# Side-chain replacements in a minibinder against a response regulatory domain-containing protein

Target sequence: MNQCWRVVIVGSQPTSMLGTKLILEEQQDLLVEGMTSSDSEGLRMVGDLLPDLVLLDYHLSEHTSEAVLEQMKQLSPKTHVVIMTDNDGLPLLQSLISRGASGLLSKQASTFQLIHMITGLREGVASLPLDWVRQGIWPLTASAMNEGGLQLSETEAFIMERIVQGITYDKIAMEIQVSRRSIDNYLRKIYVKLGVSTRAQAIEKYALYTRQGRQIYA

Starting binder sequence: MRSNAEIVEELRERYAPYLIDSEISAYGDDEAVFGFWPPSGILFQTRMTAEELAELLEEFAARRR

Structure prediction before any mutation:
Amino acid sequence: MNQCWRVVIVGSQPTSMLGTKLILEEQQDLLVEGMTSSDSEGLRMVGDLLPDLVLLDYHLSEHTSEAVLEQMKQLSPKTHVVIMTDNDGLPLLQSLISRGASGLLSKQASTFQLIHMITGLREGVASLPLDWVRQGIWPLTASAMNEGGLQLSETEAFIMERIVQGITYDKIAMEIQVSRRSIDNYLRKIYVKLGVSTRAQAIEKYALYTRQGRQIYA
Amino acid sequence: MRSNAEIVEELRERYAPYLIDSEISAYGDDEAVFGFWPPSGILFQTRMTAEELAELLEEFAARRR
């Protein structure tokens, strides 16, 4: 049995949210634990429930959707947040992704597109249409613009620590409860952050990183 | 005729300075994949033809020049 993902829906239209709940719950491995049209209530639900996934309707209210996204990620860093947006959300693509969104989906998306997105997220992958990527200013999502320096996440540092100890990738995947493919995805990101292309280079660079207090210096 | 994998590898070499936070790969006989890793740690991927990938990479490079 696959692990059941717990979902919170934060939207603007009750009928649409109920329809989305019914679609998701047709899947044996998805459960909608909350629905609200209030950003404040949505934040409370995330803090209380620590869901696996939030579907967040992009809109302007007393809080911007960007601010709500950031607060959700602060309350529950492991929660995936997928932004539901209109077709003209492309100028916001870079901003939302850089603030921690795990995906963007059109409000007109089909049932299949929604479930396909979620299936990919369980494997650590999000699919985007070519026209969104072409127009969405991909080169401006580099993490250095947001943090003031490259740092390994706690999960990434754990993975590197285990690699230095000679632990196999399969065992690391078991320890953090992800697929072996997810470990490969983590390693690609780690290598980019460390500025290396091989396992041996990564181990050497990580040793320097830990001696310098977990920050990468030029 | 160059294979799909050979075309993508040539693109990787040609555009290497622009691929710091991203990756390209060949898929099957005529598809290519463009991927990148934002702060969320999720791998965002888009599939296209190798020709479309070449056009995409040149567009990105031109914006940075």

The target was a response regulatory domain-containing protein, possibly represented by only one domain. The site centered on an exposed strand edge running from target Gly124 to Leu128, with Ile97 and Ser102 on one side and a helical patch of Leu130, Val133 and Arg134 on the other. The 65-residue starting binder paired its third strand with this edge, while its second strand and second helix covered the neighboring surface.

All structures and binding effects were computed rather than measured, and may be mistaken. Each variant was compared with the reference, meaning the best design up to that point, initially the starting binder. Replacements always refer to binder residues.

Variant 1. Ser40Leu/Leu56Tyr enlarged a loop residue resting on target Gly100 and a second-helix residue lying against target Arg134. The variant ranked lower. It could not be placed on the target with confidence, so its contacts were unknown. Crowding by either larger side chain was a possible cause.

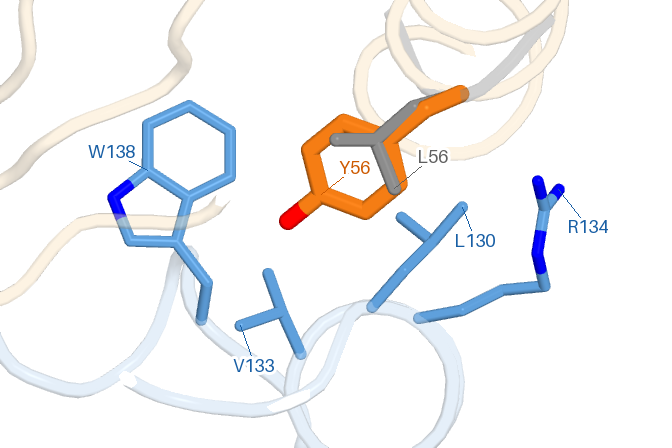
Leu56Tyr near target Leu130, Val133, Arg134 and Trp138, with the old side chain in gray, the new one in orange and target residues in blue. These views use one predicted model apiece and draw its polar contacts as dashes; some don't hold up in repeat predictions, and the text doesn't count them.

Variant 2. Phe34Val/Ser40Tyr changed the same serine beside target Gly100, along with a second-strand ring that touched target Val133 and Trp138. Predicted binding was reduced, and no reliable arrangement of the complex emerged. Valine may have been too short to cover the hydrophobic patch, or the loop may have had little room for tyrosine.

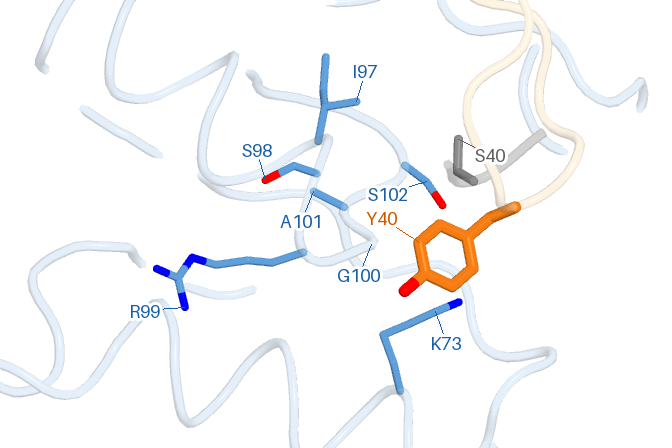
Ser40Tyr beside target Lys73 and the stretch from Ile97 to Ser102.

Variant 3. Phe34Ser/Met48Trp replaced the ring on target Val133 and Trp138 and a third-strand methionine on target Leu130. This variant ranked far lower, with its placement uncertain. A small polar residue at position 34 would give up even more hydrophobic contact than valine, although the bulky Trp48 could also have been responsible.

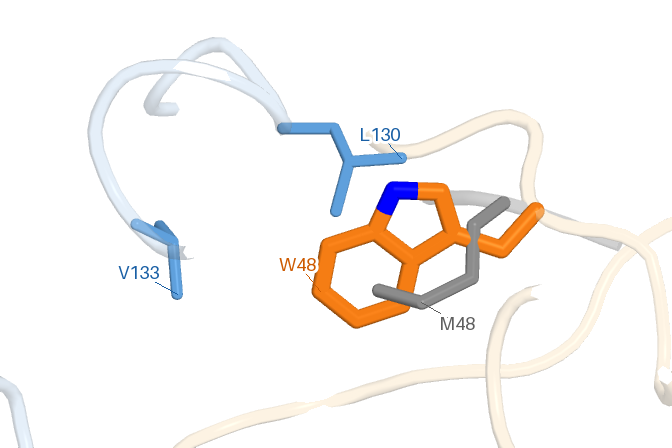
Met48Trp with target Leu130 and Val133.

Variant 4. Ile42Leu/Thr46Val altered the pairing strand. Ile42 sat among target Ser102, Leu121, Gly124, Val125 and Ala126, while Thr46 hydrogen-bonded to the backbone of target Leu128 and touched Leu130 and Val133. Predicted binding was essentially unchanged, and the reference was kept. In a shifted complex, Leu42 no longer reached target Leu121 or Val125, and Val46 kept the packing without the hydrogen bond. Both replacements preserved side-chain size, and a new salt bridge from binder Glu55 to target Arg134 may have offset the losses.

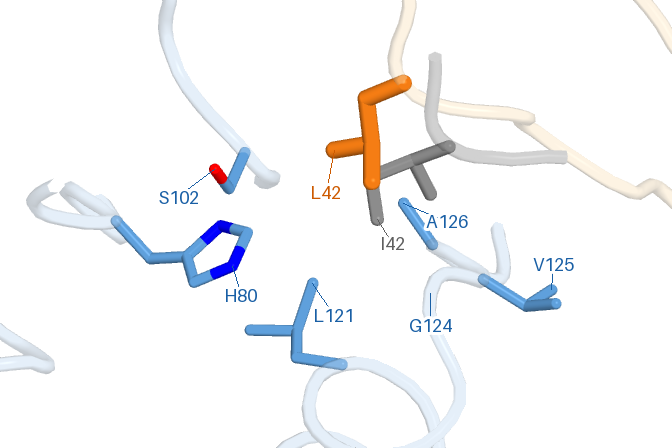
Ile42Leu among target His80, Ser102, Leu121 and Gly124 to Ala126.

Variant 5. Ile20Glu/Leu43Tyr changed a loop residue that grazed target Val192 and a third-strand residue whose backbone hydrogen-bonded to target Gly124 and Ala126. The variant ranked higher and became the reference. The binder moved, leaving Glu20 in marginal contact with target Pro139 and Thr141, while Tyr43 kept the same backbone bonds. These contacts did not explain the gain, and neither replacement was tested alone.

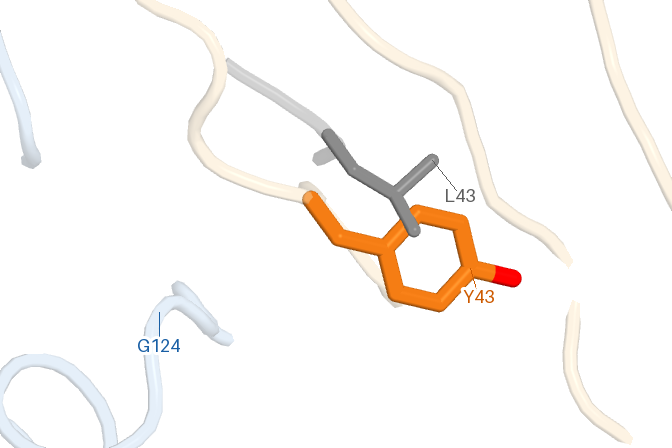
Leu43Tyr next to target Gly124.

Variant 6. Glu20Gly/Asp21Glu/Gln45Glu involved two loop residues on the fringe of the site, Glu20 near target Pro139 and Thr141 and Asp21 near target Thr141 and Lys189. Gln45, in the third strand, touched target Val125 and paired with the backbone of Ala126 and Leu128. The ranking hardly moved, and the replacements were not retained. Glu45 kept those strand contacts, as expected where the hydrogen bonds come from the main chain. The loop stayed peripheral, and a shift cost binder Phe34, Phe36 and Phe60 some packing while bringing Trp37 against target Lys189.

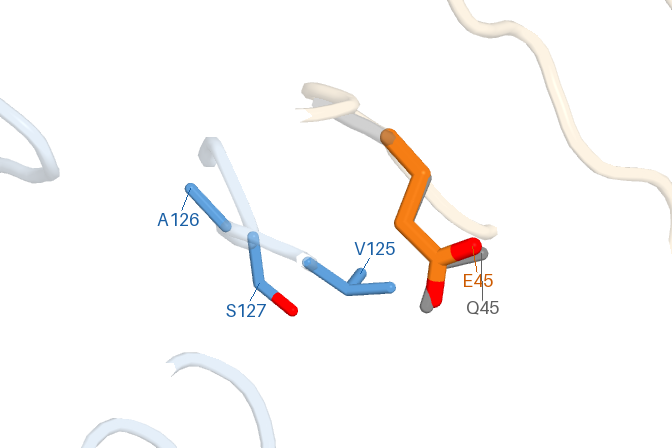
Gln45Glu alongside target Val125, Ala126 and Ser127.

Variant 7. Ser22Ala/Thr46Ile removed two hydroxyl groups. Ser22, in a loop, lay against target Trp138, and Thr46 bonded to the backbone of target Leu128 and touched Leu130. The pair was predicted to diminish binding. Ala22 made no lasting contact, while Ile46 packed against target Leu128, Leu130 and Val133 without the hydrogen bond. Because variant 4 had tolerated losing that bond, the extra bulk of isoleucine or the loss of Ser22 seemed the likelier cause.

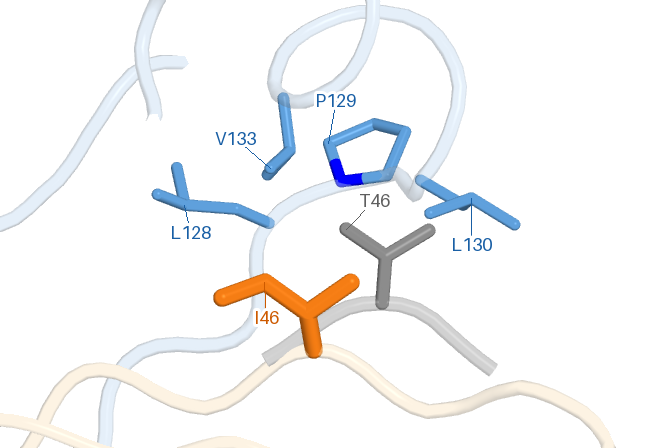
Thr46Ile with target Leu128, Pro129, Leu130 and Val133.

Variant 8. Ser22Glu/Phe44His replaced the serine on target Trp138 and a third-strand ring lying among target Ile97, Ser102, Gly103, Ala126 and Leu128. It ranked below the reference. Glu22 touched target Pro139 instead, and His44 retained only Ala126 and Leu128. The smaller, more polar ring probably filled this largely nonpolar pocket less well, though position 22 may have contributed.

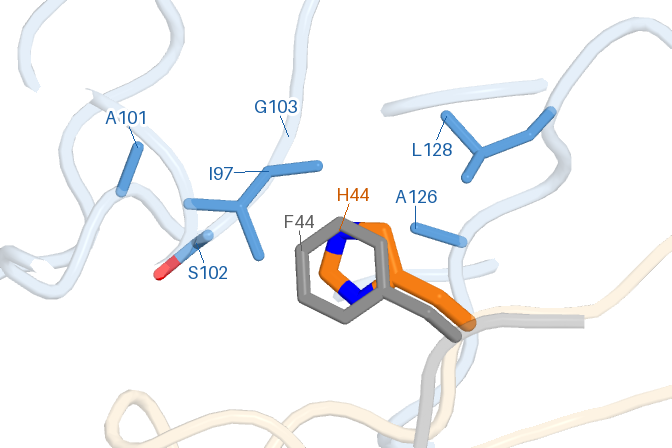
Phe44His among target Ile97, Ser102, Gly103, Ala126 and Leu128.

Variant 9. Ile42Tyr/Phe44His combined the same histidine replacement with a change to the isoleucine that touched target His80, Ser102, Leu121 and Gly124 to Ala126. Predicted binding was greatly reduced, and the model gave no dependable placement. The larger drop than in variant 8 suggested that tyrosine fitted poorly at position 42, where the more compact leucine had been tolerated.

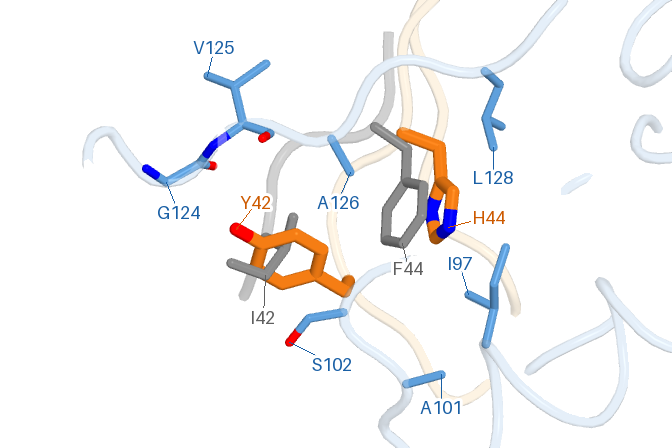
Ile42Tyr/Phe44His with target Ile97, Ser102, Gly124 to Ala126, and Leu128.

Variant 10. Pro17Glu/Phe36Trp/Pro38Ala changed a first-helix proline with no persistent target contact and two second-strand residues. Phe36 touched target Ile97, Leu128 and Leu140, and Pro38 touched Ile97. Predicted binding was improved, and all three replacements were carried forward. In the repositioned binder, Trp36 lay against target Leu128 and Trp138, Ala38 only brushed Ile97, and Glu17 stayed off the interface. The larger ring may have suited this hydrophobic surface, or removing prolines may have favored the helix and strand; the effects were not separated.

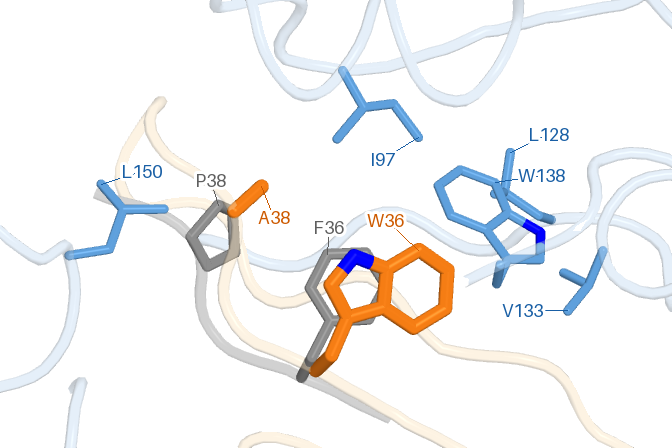
Phe36Trp/Pro38Ala near target Ile97, Leu128, Val133 and Trp138.

Variant 11. Glu52Ala/Arg63Lys altered the second helix, where Glu52 rested on target Leu130 and Arg63 hydrogen-bonded to the backbone of target Arg134. The variant ranked about level with the reference and was not adopted. Ala52 made only glancing contacts and Lys63 no consistent ones, suggesting that the original interactions contributed little in this design.

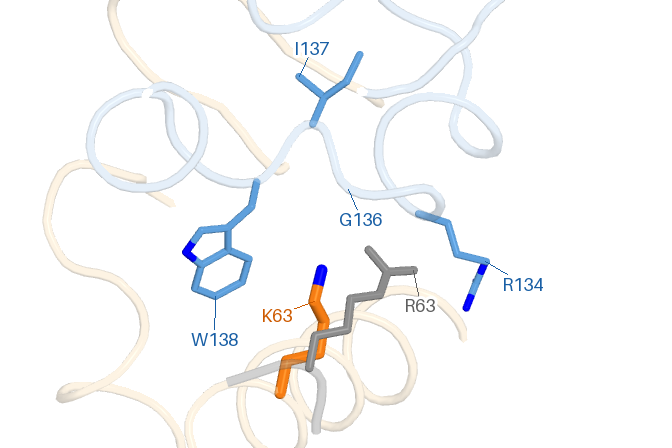
Arg63Lys near target Arg134, Gly136, Ile137 and Trp138.

Variant 12. Tyr18Leu/Arg64Ala replaced a first-helix tyrosine that made no regular target contact and a second-helix arginine that skimmed target Leu140. Together they were predicted to boost binding, and this variant became the reference. Leu18 now packed against target Leu140, while Ala64 was off the interface. As the binder shifted, Thr46 gained a hydrogen bond to the backbone of target Leu130, and Arg63 took over from Phe60 against target Trp138. The leucine-to-leucine contact and the added bond were plausible sources of the gain, which could not be assigned to either replacement alone.

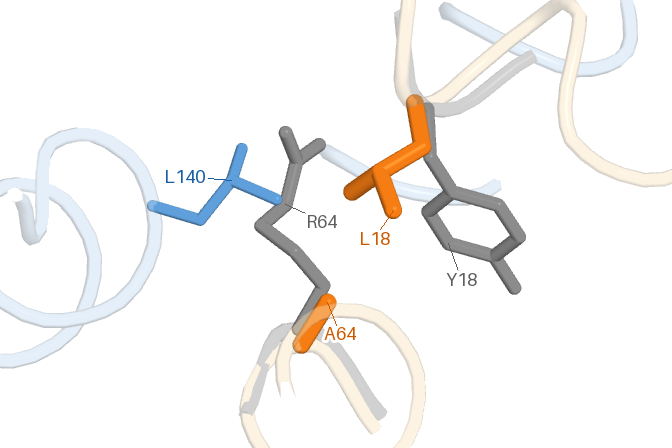
Tyr18Leu/Arg64Ala with target Leu140.

Variant 13. Ala16Arg/Leu18Val/Phe60Tyr changed both helices. Ala16 lay off the interface, Leu18 touched target Leu140, and Phe60 lightly met target Val133, Arg134 and Ile137. The result ranked lower. Neither Arg16 nor Val18 held a target contact, while Tyr60 packed against target Trp138. Binder Trp36 also lost its contact with target Val133, and Gln45 its hydrogen bond to target Ser127. Valine, shorter than leucine and less suited to a helix, may have accounted for part of the decline.

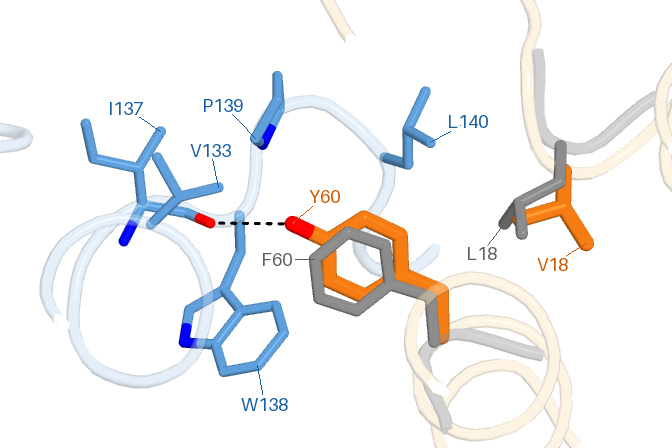
Leu18Val/Phe60Tyr near target Val133 and Ile137 to Leu140.

Variant 14. Asn4Ala/Ser25Glu affected residues in the first helix and first strand, neither in sustained contact with the target. Predicted binding was about the same, so the reference stood. The new side chains also remained off the interface, which probably explained the lack of effect.

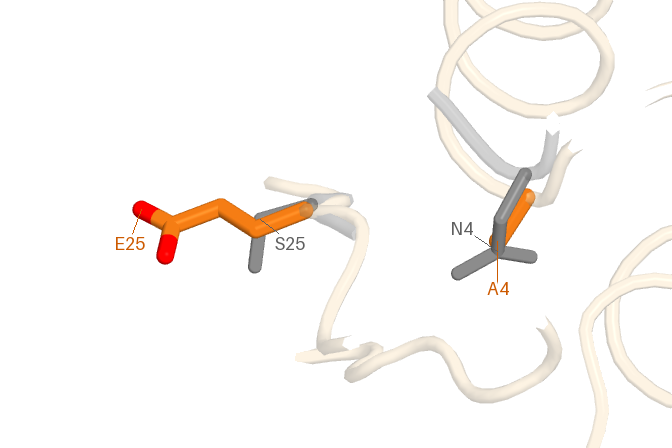
Asn4Ala/Ser25Glu, with no target residue close enough to be shown.

Variant 15. Glu9Ala/Asp21Asn removed negative charges from the first helix and a loop, at positions with no stable target contact. The variant ranked alongside the reference and was not carried forward. Ala9 stayed clear of the target, and Asn21 gained a contact with target Thr141 that apparently added little.

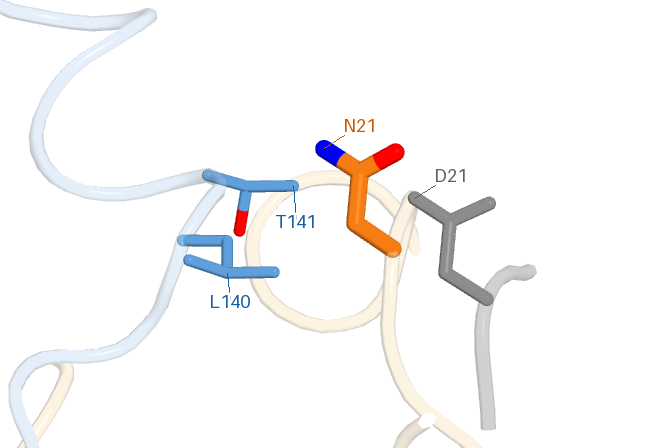
Asp21Asn beside target Leu140 and Thr141.

Variant 16. Glu17His/Thr46Tyr replaced a first-helix residue outside the interface and the threonine that bonded to the backbone of target Leu128 and Leu130 while touching Leu130 and Val133. Predicted binding was sharply reduced, and no trustworthy complex was obtained. Tyrosine probably could not fit so close to the target backbone. This matched a size trend at position 46 from valine through isoleucine to tyrosine, although each came with a second replacement.

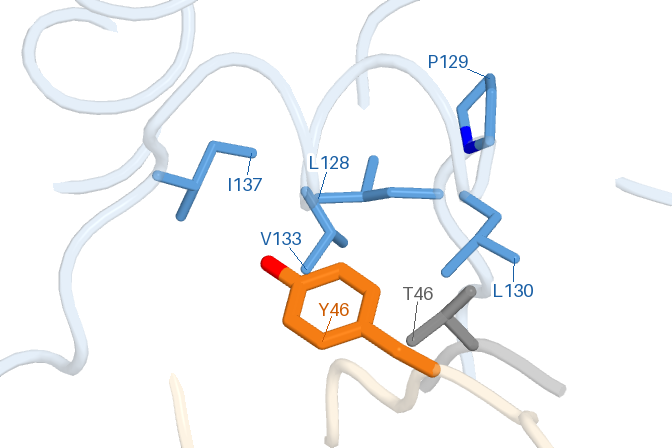
Thr46Tyr with target Leu128 to Leu130, Val133 and Ile137.

The best design overall was variant 12, which carried Pro17Glu/Tyr18Leu/Ile20Glu/Phe36Trp/Pro38Ala/Leu43Tyr/Arg64Ala, accumulated from variants 5, 10 and 12. It ranked far higher than the starting binder, and its interface was predicted with confidence.

Final binder sequence: MRSNAEIVEELRERYAELLEDSEISAYGDDEAVFGWWAPSGIYFQTRMTAEELAELLEEFAARAR

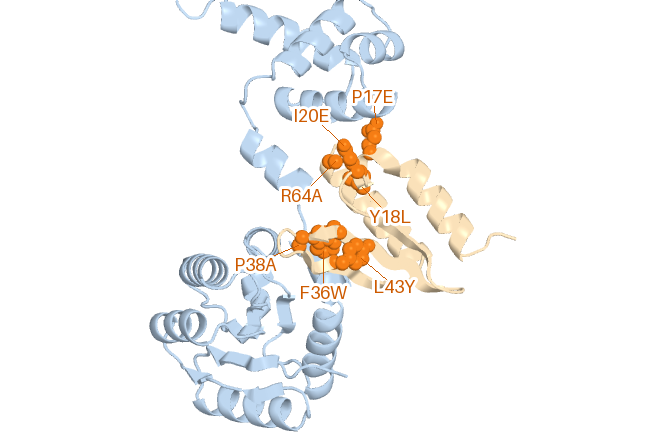
The whole final complex, with the target in pale blue, the binder in pale orange and side chains that differ from the start as orange spheres.

For this target, the predictions favored a binder strand paired through the backbone of positions 43 and 45 with target Gly124, Ala126 and Leu128. The side chains along that strand appeared to need a close fit: a compact aliphatic residue at 42, phenylalanine at 44 between target Ile97 and Leu128, and a small residue at 46, where threonine could also bond to the target backbone.

Around this core, the favored design placed aromatic Phe34 and Trp36 against target Val133, Met48 against Leu130 and Leu18 against Leu140. It kept a small Ser40 beside target Gly100, while Leu56 and Glu59 met target Arg134 through packing and a salt bridge. The predictions disfavored variants with bulkier residues at 40, 42 or 46, histidine at 44, small residues at 34, or a replacement of Ser22. Because replacements were always made in groups, these preferences at single positions remained inferences.